User: What is the target, and where does the binder sit on it?

Expert: The target comes from a Burkholderiaceae histidine kinase and may be a single domain of it. The site is a largely hydrophobic helical surface with neighbouring loops and some charged residues. Every structure and effect discussed here is computed, and none has been confirmed by experiment.

User: Here is the target: MANLVVVDDEPLVTDFLKFLLQDLGHVVHAASNGADGLQTIQRIRPSLVVTDFMMPVSSGVDLARALSGDDDFRRIPIVLCSAAPHAIDPADRALFAAILQKPYPPYRLIELVTLHVERGGAGLRGQP

And the starting design, an 80-residue minibinder: QLKEIKKKWLKLMYKIVKKEYEGEDVEEAIEELREEFEEDAKEEGLSKEELKEIFAKVVNVFEEFMGKDIAKKIMEVIKQ

Backbone model:
């Protein structure tokens, strides 16, 4: 179906997200922080990224900012998972195709991934 | 070995969350997880107390997908 990158510093989370999304037929690659995520995204060129916000070394917002500055990658839809989405700078919210507030049921992530993979591959970034 | 056991527990916890979300009774699914934990405790090279600590860490991580109420119910698996 599609290549996805999931970024989270907790290996159990990335293992679960791999289980969840690969069961849907996607190929999932894991990264442990924003810097590792950036390198993985540059190598894989995924159809969609799921990233946690608070990670050591480099955050999910740091990752999104780096991608937005690169014409090769700025169109990739990014789903941000955050315990405090209201604390995210409004200017940074535009970097994300969606923001999921923790805790979130896994079906909500499945819906977002399915939607943006189907639309994001043709340059549908920014579609509400 | 332990990685595979954690994956198995995560899959069962996902089943519990799915049932809760669908409005179904979760107690039978929680009992299935309890039975699996007890079988793992008999077969692993770790003590039961060490396995309980690992189980608690898995539940704590998975809380972001289930919330505190269901996580508390699942923690009863190791309190007997």
């Amino acid at each position: 179906m599609a290549n996805l990158v999931v970024v989270d510093d907790e290996p159990l989370v990335t293992d679960f997200l791999k289980f969840l999304l690969q069961d849907l037929g996607h190929v999932v690659h894991a990264a442990s922080n924003g810097a590792d995520g950036l390198q993985t995204i540059q190598r894989i060129r995924p159809s969609l990224v799921v990233t946690d916000f608070m990670m050591p070394v480099s955050s999910g917002v740091d990752l999104a900012r780096a991608l937005s500055g690169d014409d090769d990658f700025r169109r990739i839809p990014i789903v941000l998972c955050s315990a405090a989405p209201h604390a995210i700078d409004p200017a940074d919210r535009a970097l994300f195709a969606a923001i999921l507030q923790k805790p979130y049921p896994p079906y909500r992530l499945i819906e977002l991934v399915t939607l943006h993979v189907e639309r994001g591959g043709a340059g549908l970034r920014g579609q509400p | 070995q332990l990685k595979e056991i954690k994956k198995k527990w995560l899959k069962l916890m996902y089943k519990i969350v799915k049932k809760e979300y669908e409005g179904e009774d979760v107690e039978e699914a929680i009992e299935e997880l309890r039975e699996e934990f007890e079988e793992d405790a008999k077969e692993e090279g770790l003590s039961k107390e060490e396995l309980k600590e690992i189980f608690a860490k898995v539940v704590n991580v998975f809380e972001e997908f289930m919330g505190k109420d269901i996580a508390k119910k699942i923690m009863e698996v190791i309190k007997q």

How do they meet?

Expert: The binder uses its first and third helices. From the first, Tyr14 rests on the target's Phe16, Phe19, Leu20 and Pro106, and Tyr21 on its Pro105 and Tyr107. From the third, Phe65 lies against the target's Val13, Phe16, Leu17, Tyr104 and Pro106. Binder Glu64 forms a salt bridge with target Lys102 and a backbone hydrogen bond with Tyr104, while sitting near the like charge of target Asp8. This design is the first incumbent, meaning the best so far, on which each variant is built and against which it is judged.

User: What happens with Lys7 to His, Lys19 to Ala and Phe62 to Tyr in the binder?

Expert: The modelled interaction gets weaker. In the first helix, His7 and Leu10 reach the target's Phe19, but binder Lys6 leaves target Leu12. Tyr62 lies on the target's Phe16 as phenylalanine does, and position 19 stays off the interface. These contacts don't explain the decline.

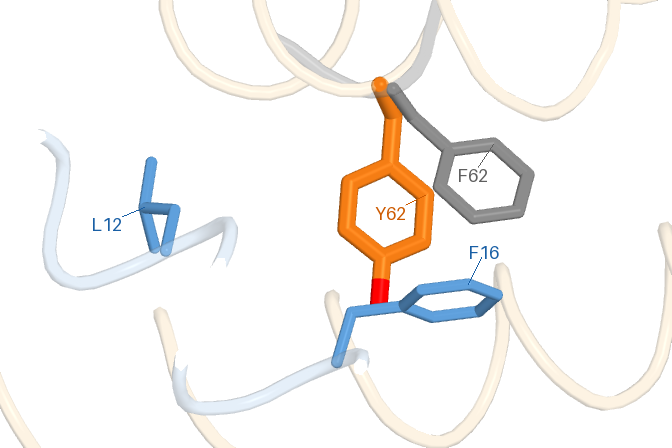
Phe62 to Tyr beside target Leu12 and Phe16, with the old side chain gray, the new one orange and the target's residues blue. Dashes in these pictures mark polar contacts in a single prediction; a bond that most other predictions lack is treated as absent in the text.

User: And Tyr14 to Phe, Tyr21 to Leu and Gly67 to Phe?

Expert: This variant is predicted to diminish binding. Phe14 trades the target's Pro106 for Asp23, and Phe67, in a loop, takes up Pro106. Leu21 loses the tyrosine's hold on target Pro105 and Tyr107, perhaps because it is too short to reach that edge of the site.

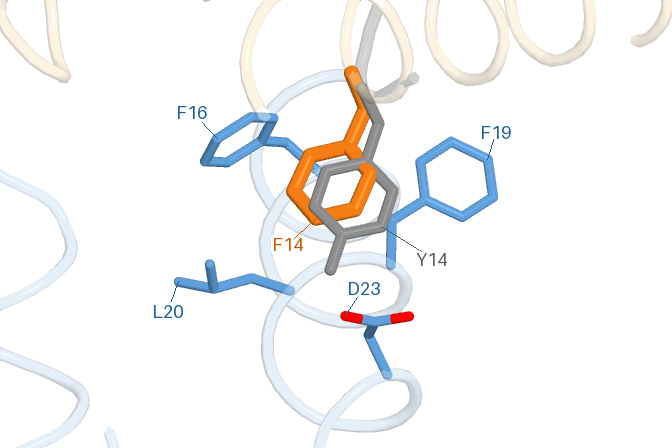
Tyr14 to Phe near target Phe16, Phe19, Leu20 and Asp23, with the old binder laid onto the new pose.

User: What about Lys11 to Thr, Glu64 to Pro and Phe65 to Leu?

Expert: Predicted binding is far weaker, and the binder can no longer be placed reliably. Proline may distort the third helix where it bonds to the target's Tyr104, leucine offers less surface than the Phe65 ring, and threonine may fall short of target Phe19. Any of these could contribute.

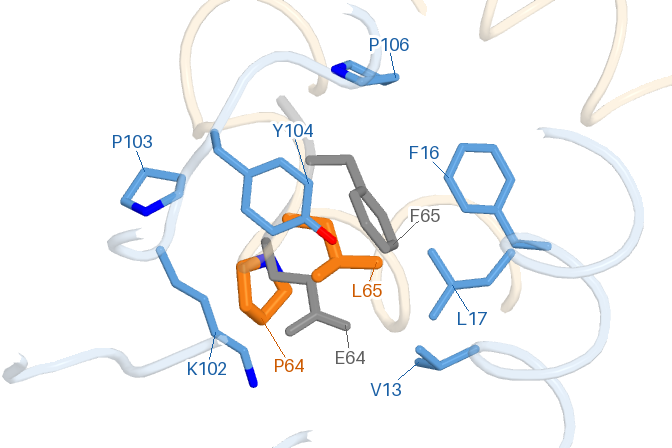
Phe65 to Leu and Glu64 to Pro near target Phe16, Leu17, Lys102 and Tyr104.

User: How do Tyr14 to Leu, Glu63 to Gly and Glu64 to Asp fare?

Expert: They are expected to reduce affinity. Leu14 keeps the target's Phe16 and Pro106 but misses Phe19 and Leu20. The shorter Asp64 loses both the salt bridge to target Lys102 and the backbone bond to Tyr104. Gly63 gives up only a glancing contact, though glycine can loosen a helix.

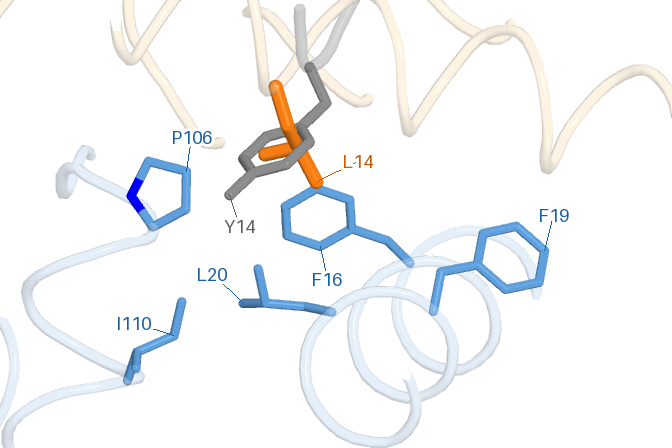
Tyr14 to Leu among target Phe16, Phe19, Leu20 and Pro106.

User: What comes of Lys7 to His, Glu64 to Gln and Ile70 to Leu?

Expert: The modelled interaction gets much stronger, making this the incumbent. His7 hydrogen-bonds to the target's Asp15, where lysine has no lasting contact. Gln64 gives up the salt bridge but still lies against target Lys102 and keeps the backbone bond to Tyr104. It plausibly helps by preserving glutamate's shape without a negative charge near target Asp8. Leu70 is off the interface, and the credit can't be divided among the substitutions.

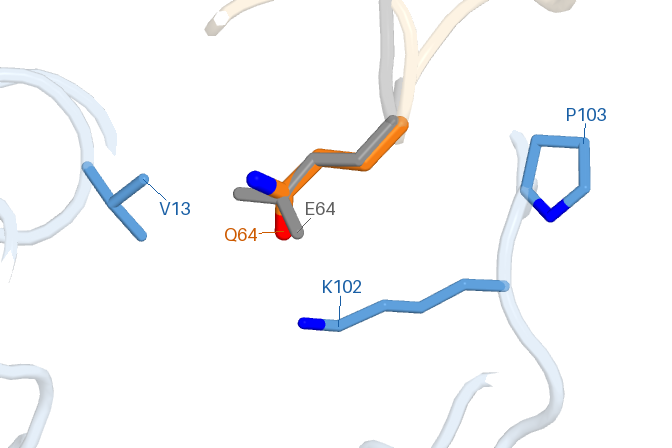
Glu64 to Gln near target Val13, Lys102 and Pro103.

User: What do Phe62 to Tyr, Gly67 to Thr and Gln80 to Asn do?

Expert: They are predicted to be strongly deleterious. Tyr62 adds the target's Leu12 to its contact with Phe16, but binder Lys6 slips off Leu12 and His7 parts from target Asp15. Neither Thr67 nor Asn80 engages the target. Threonine might strain a loop suited to glycine's flexibility.

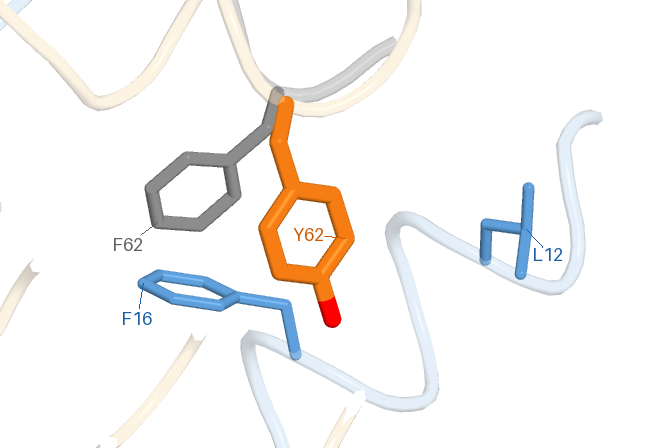
Phe62 to Tyr with target Leu12 and Phe16.

User: And Lys3 to Tyr, Val26 to Ile and Phe62 to Tyr?

Expert: Predicted binding is much weaker. Tyr62 hydrogen-bonds to the backbone of the target's Leu12, while His7 shifts from target Asp15 to Phe19. Tyr3 loses a faint touch on Asp15, and Ile26 is away from the site. The size of the drop isn't evident from these contacts.

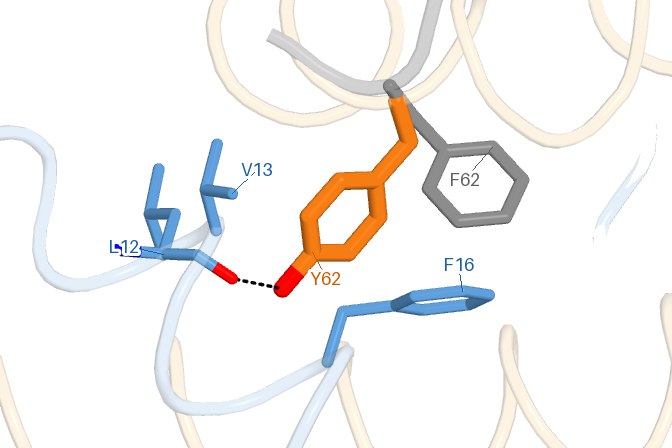
Phe62 to Tyr alongside target Leu12, Val13 and Phe16.

User: What about His7 to Phe, Leu10 to Pro and Phe62 to Leu?

Expert: These are expected to reduce affinity sharply. Phe7 has no polar group for the target's Asp15 and finds no other partner, while Leu62 stays on target Phe16. Pro10 meets the target's Phe16 and Phe19, but proline cannot donate a backbone hydrogen bond and may disrupt the first helix.

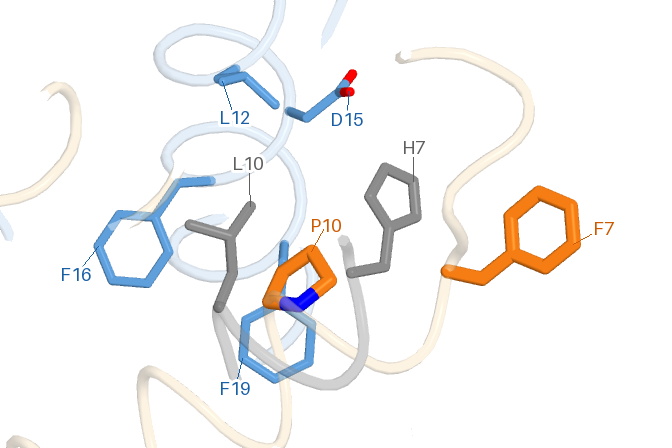
Leu10 to Pro and His7 to Phe facing target Leu12, Asp15, Phe16 and Phe19.

User: How about Lys3 to Gln, Val17 to Ile and Gln64 to Met?

Expert: The modelled interaction gets far weaker. Met64 retains the backbone bond and adds packing against the target's Tyr104. Ile17 settles on target Pro106 as binder Tyr14 leaves it, and Gln3 loses a marginal contact with target Asp15. The cause is unclear, though position 64 may prefer a polar side chain among the target's charges.

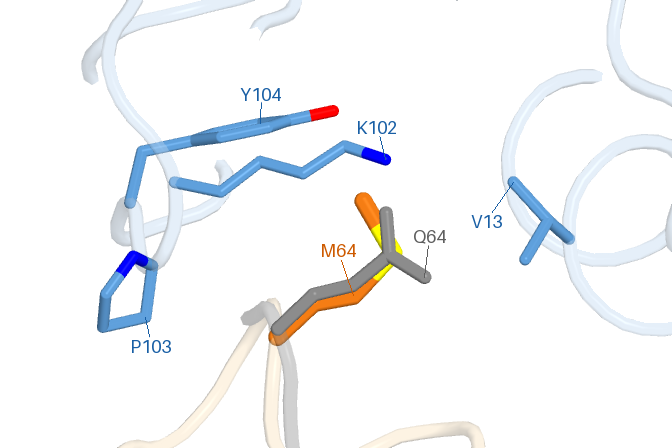
Gln64 to Met next to target Lys102, Pro103 and Tyr104.

User: What happens with Met13 to Ile and Phe62 to Tyr?

Expert: The pair is predicted to boost binding and is carried forward. Tyr62 lies on the target's Leu12 and Phe16, with a hydrogen bond to the Leu12 backbone. Binder Leu10 now covers target Asp15, Phe16 and Phe19, although His7 lets go of Asp15. Ile13 has no steady contact and may act through the binder's own packing. Since Tyr62 also appears in weaker variants, once with the same bond, its value seems to depend on context.

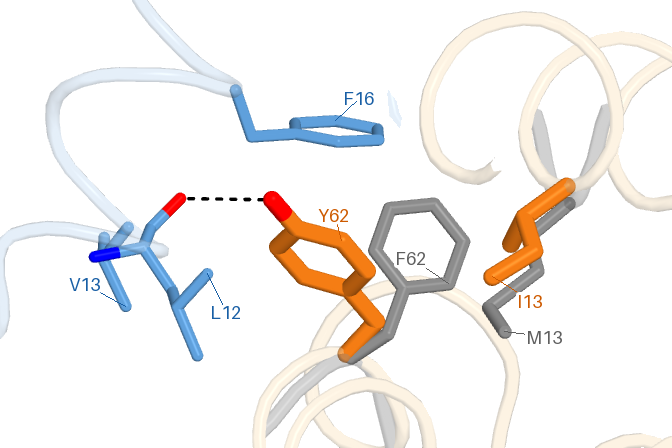
Phe62 to Tyr and Met13 to Ile, with target Leu12, Val13 and Phe16.

User: And Lys6 to Asn, Tyr21 to Leu and Tyr62 to Lys?

Expert: The variant is predicted to be highly deleterious, and its pose is uncertain. Lys62 would put a charge where a ring covers the target's Leu12 and Phe16, a likely cost. Leu21 may again miss target Tyr107, while Lys6 has only a slight contact to lose.

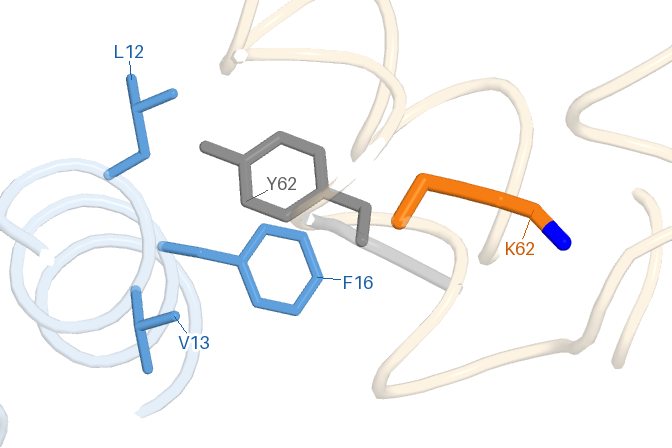
Tyr62 to Lys near target Leu12, Val13 and Phe16.

User: What about Leu10 to Gly, Tyr21 to Met and Val61 to Met?

Expert: They are expected to enhance affinity, and this variant becomes the incumbent. Met21 extends from the target's Tyr107 to Pro106 and Ile110, while Met61 adds target Val13 to Glu10 and Leu12. Long, flexible side chains seem to suit these edges. Gly10 gives up most of leucine's packing, which may let the first helix resettle: His7 regains its bond to target Asp15 and Tyr14 forms one to Asp23. Tyr14 and Phe65 both leave target Pro106.

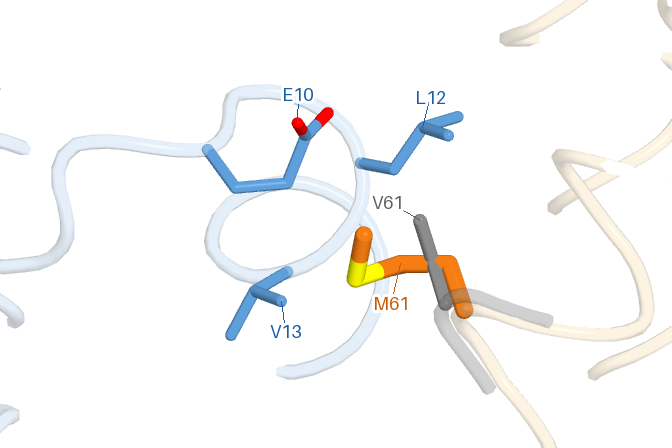
Val61 to Met by target Glu10, Leu12 and Val13.

User: How do Glu28 to Lys and Met61 to Ile fare?

Expert: They are predicted to be neutral, so the incumbent stays. Ile61 holds the target's Glu10 and Leu12 without reaching Val13, suggesting that this extra contact is dispensable. Position 28, in the second helix, is clear of the target.

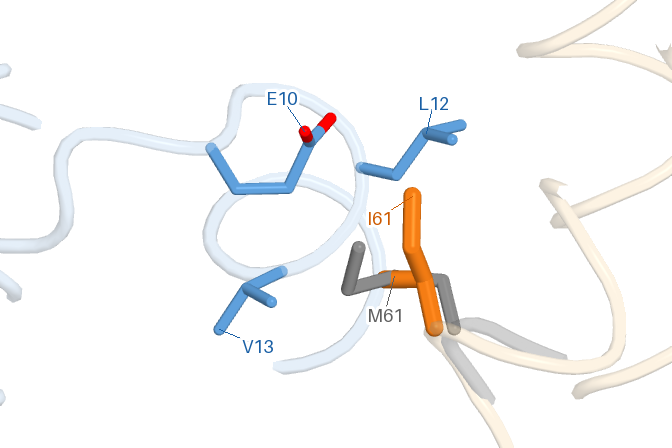
Met61 to Ile by target Glu10, Leu12 and Val13.

User: And Glu53 to Lys, Ala56 to Lys and Glu63 to Lys?

Expert: Predicted binding is about the same. Positions 53 and 56 make no lasting contact, and either residue at 63 only grazes the target's Pro103. The added positive charge probably faces solvent.

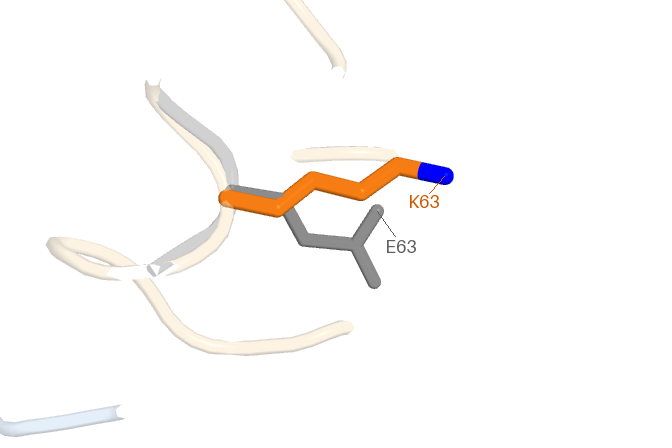
Glu63 to Lys, with no target residue close enough to be drawn.

User: What comes of Val17 to Ile, Lys18 to Tyr and Phe65 to Ala?

Expert: The modelled interaction gets much weaker, with no dependable placement of the binder. Ala65 removes the ring that meets the target's Phe16, Leu17 and Tyr104, probably leaving a gap. Tyr18 cannot keep lysine's salt bridge to target Asp23, and Ile17 may crowd target Phe16 and Pro106.

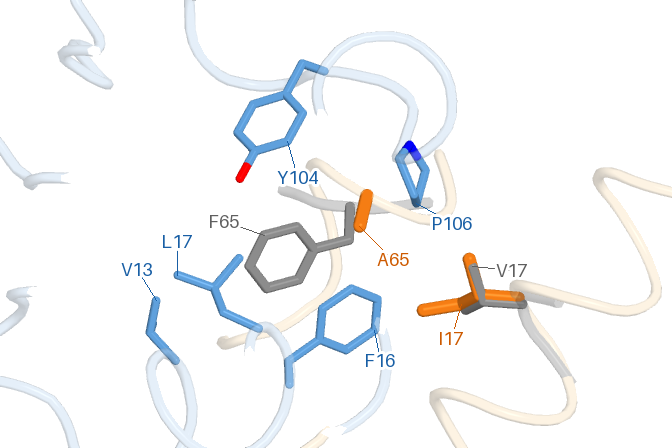
Phe65 to Ala and Val17 to Ile near target Phe16, Leu17, Tyr104 and Pro106, with the variant laid onto the earlier design's pose.

User: What about Tyr14 to Asp, Tyr62 to Asp and Phe65 to Ser?

Expert: These are predicted to diminish binding greatly, and the pose is again in doubt. The rings around the target's Phe16 give way to small polar groups, which are costly to bury. Asp14 could also repel target Asp23.

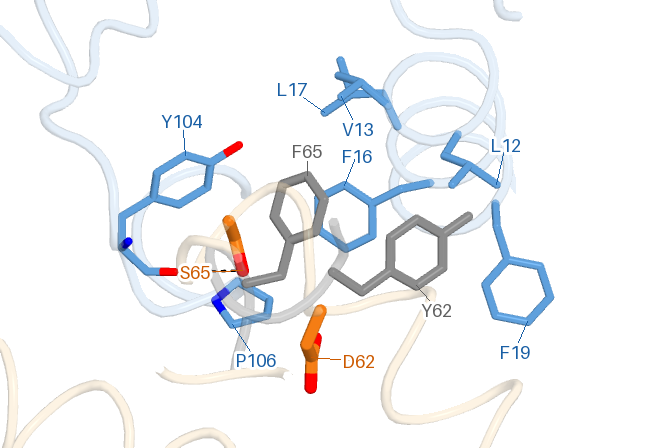
Phe65 to Ser and Tyr62 to Asp near target Leu12, Phe16, Leu17 and Tyr104.

User: How about Leu51 to Ala and Lys57 to Glu?

Expert: The modelled interaction is essentially unchanged. Both sit in the third helix without engaging the target, before or after, which probably explains the tolerance.

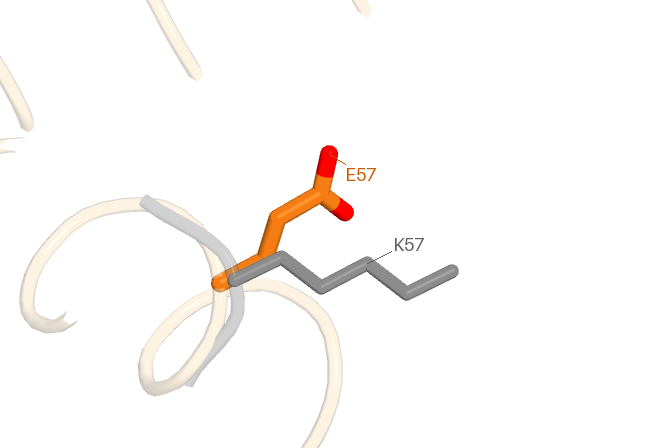
Lys57 to Glu, with no target residue near enough to show.

User: And Val58 to Ala with Phe65 to Leu?

Expert: Predicted binding is far weaker. Ala58 only brushes the target's Leu12, on which valine rests. Leu65 keeps target Phe16 and Tyr104 but misses Leu17, and binder Met21 comes away from target Tyr107 and Ile110. The smaller side chains appear to underfill the site, though their effects can't be separated.

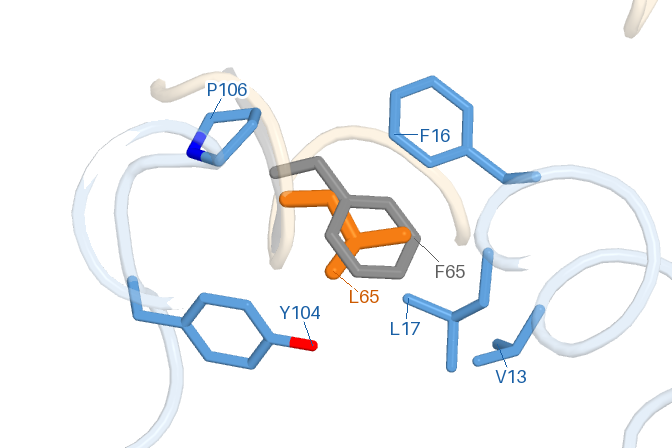
Phe65 to Leu among target Val13, Phe16, Leu17, Tyr104 and Pro106.

User: Which design is best overall?

Expert: The incumbent, carrying Lys7 to His, Leu10 to Gly, Met13 to Ile, Tyr21 to Met, Val61 to Met, Phe62 to Tyr, Glu64 to Gln and Ile70 to Leu. Its predicted binding is far stronger than the starting design's, and its interface is modelled with confidence.

Its sequence is: QLKEIKHKWGKLIYKIVKKEMEGEDVEEAIEELREEFEEDAKEEGLSKEELKEIFAKVVNMYEQFMGKDLAKKIMEVIKQ

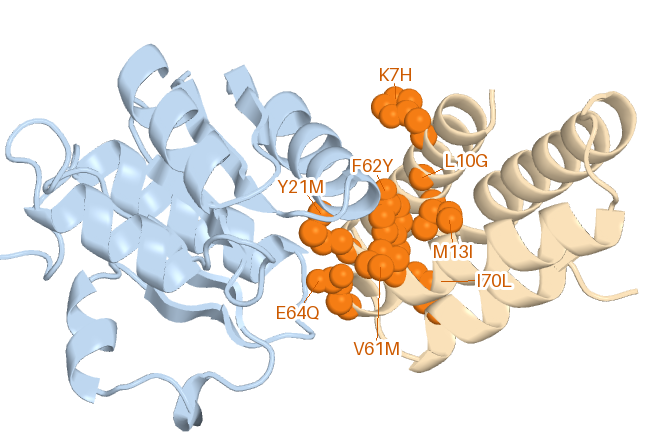
The whole final complex, with the target pale blue, the binder pale orange and side chains that differ from the start as orange spheres.

User: So what does this target want from a binder?

Expert: The predictions favor aromatic rings around the target's Phe16, supplied by the binder's Tyr14, Tyr62 and Phe65. Around these, they favor hydrophobic side chains: Val17 on target Pro106, Met21 reaching target Tyr107 and Ile110, and Val58 with Met or Ile at 61 over target Leu12.

At the rim they favor polar partners, with His7 for the target's Asp15, Lys18 and the Tyr14 hydroxyl for its Asp23, and an uncharged Gln64 by the loop holding target Tyr104. Charge changes away from the interface appear tolerated.

They disfavor shrinking the central rings or replacing them with charges, and putting proline in the contacting helices. Because the substitutions come in groups, these preferences are inferences, best supported at position 65, where every variant that replaces phenylalanine has much weaker predicted binding.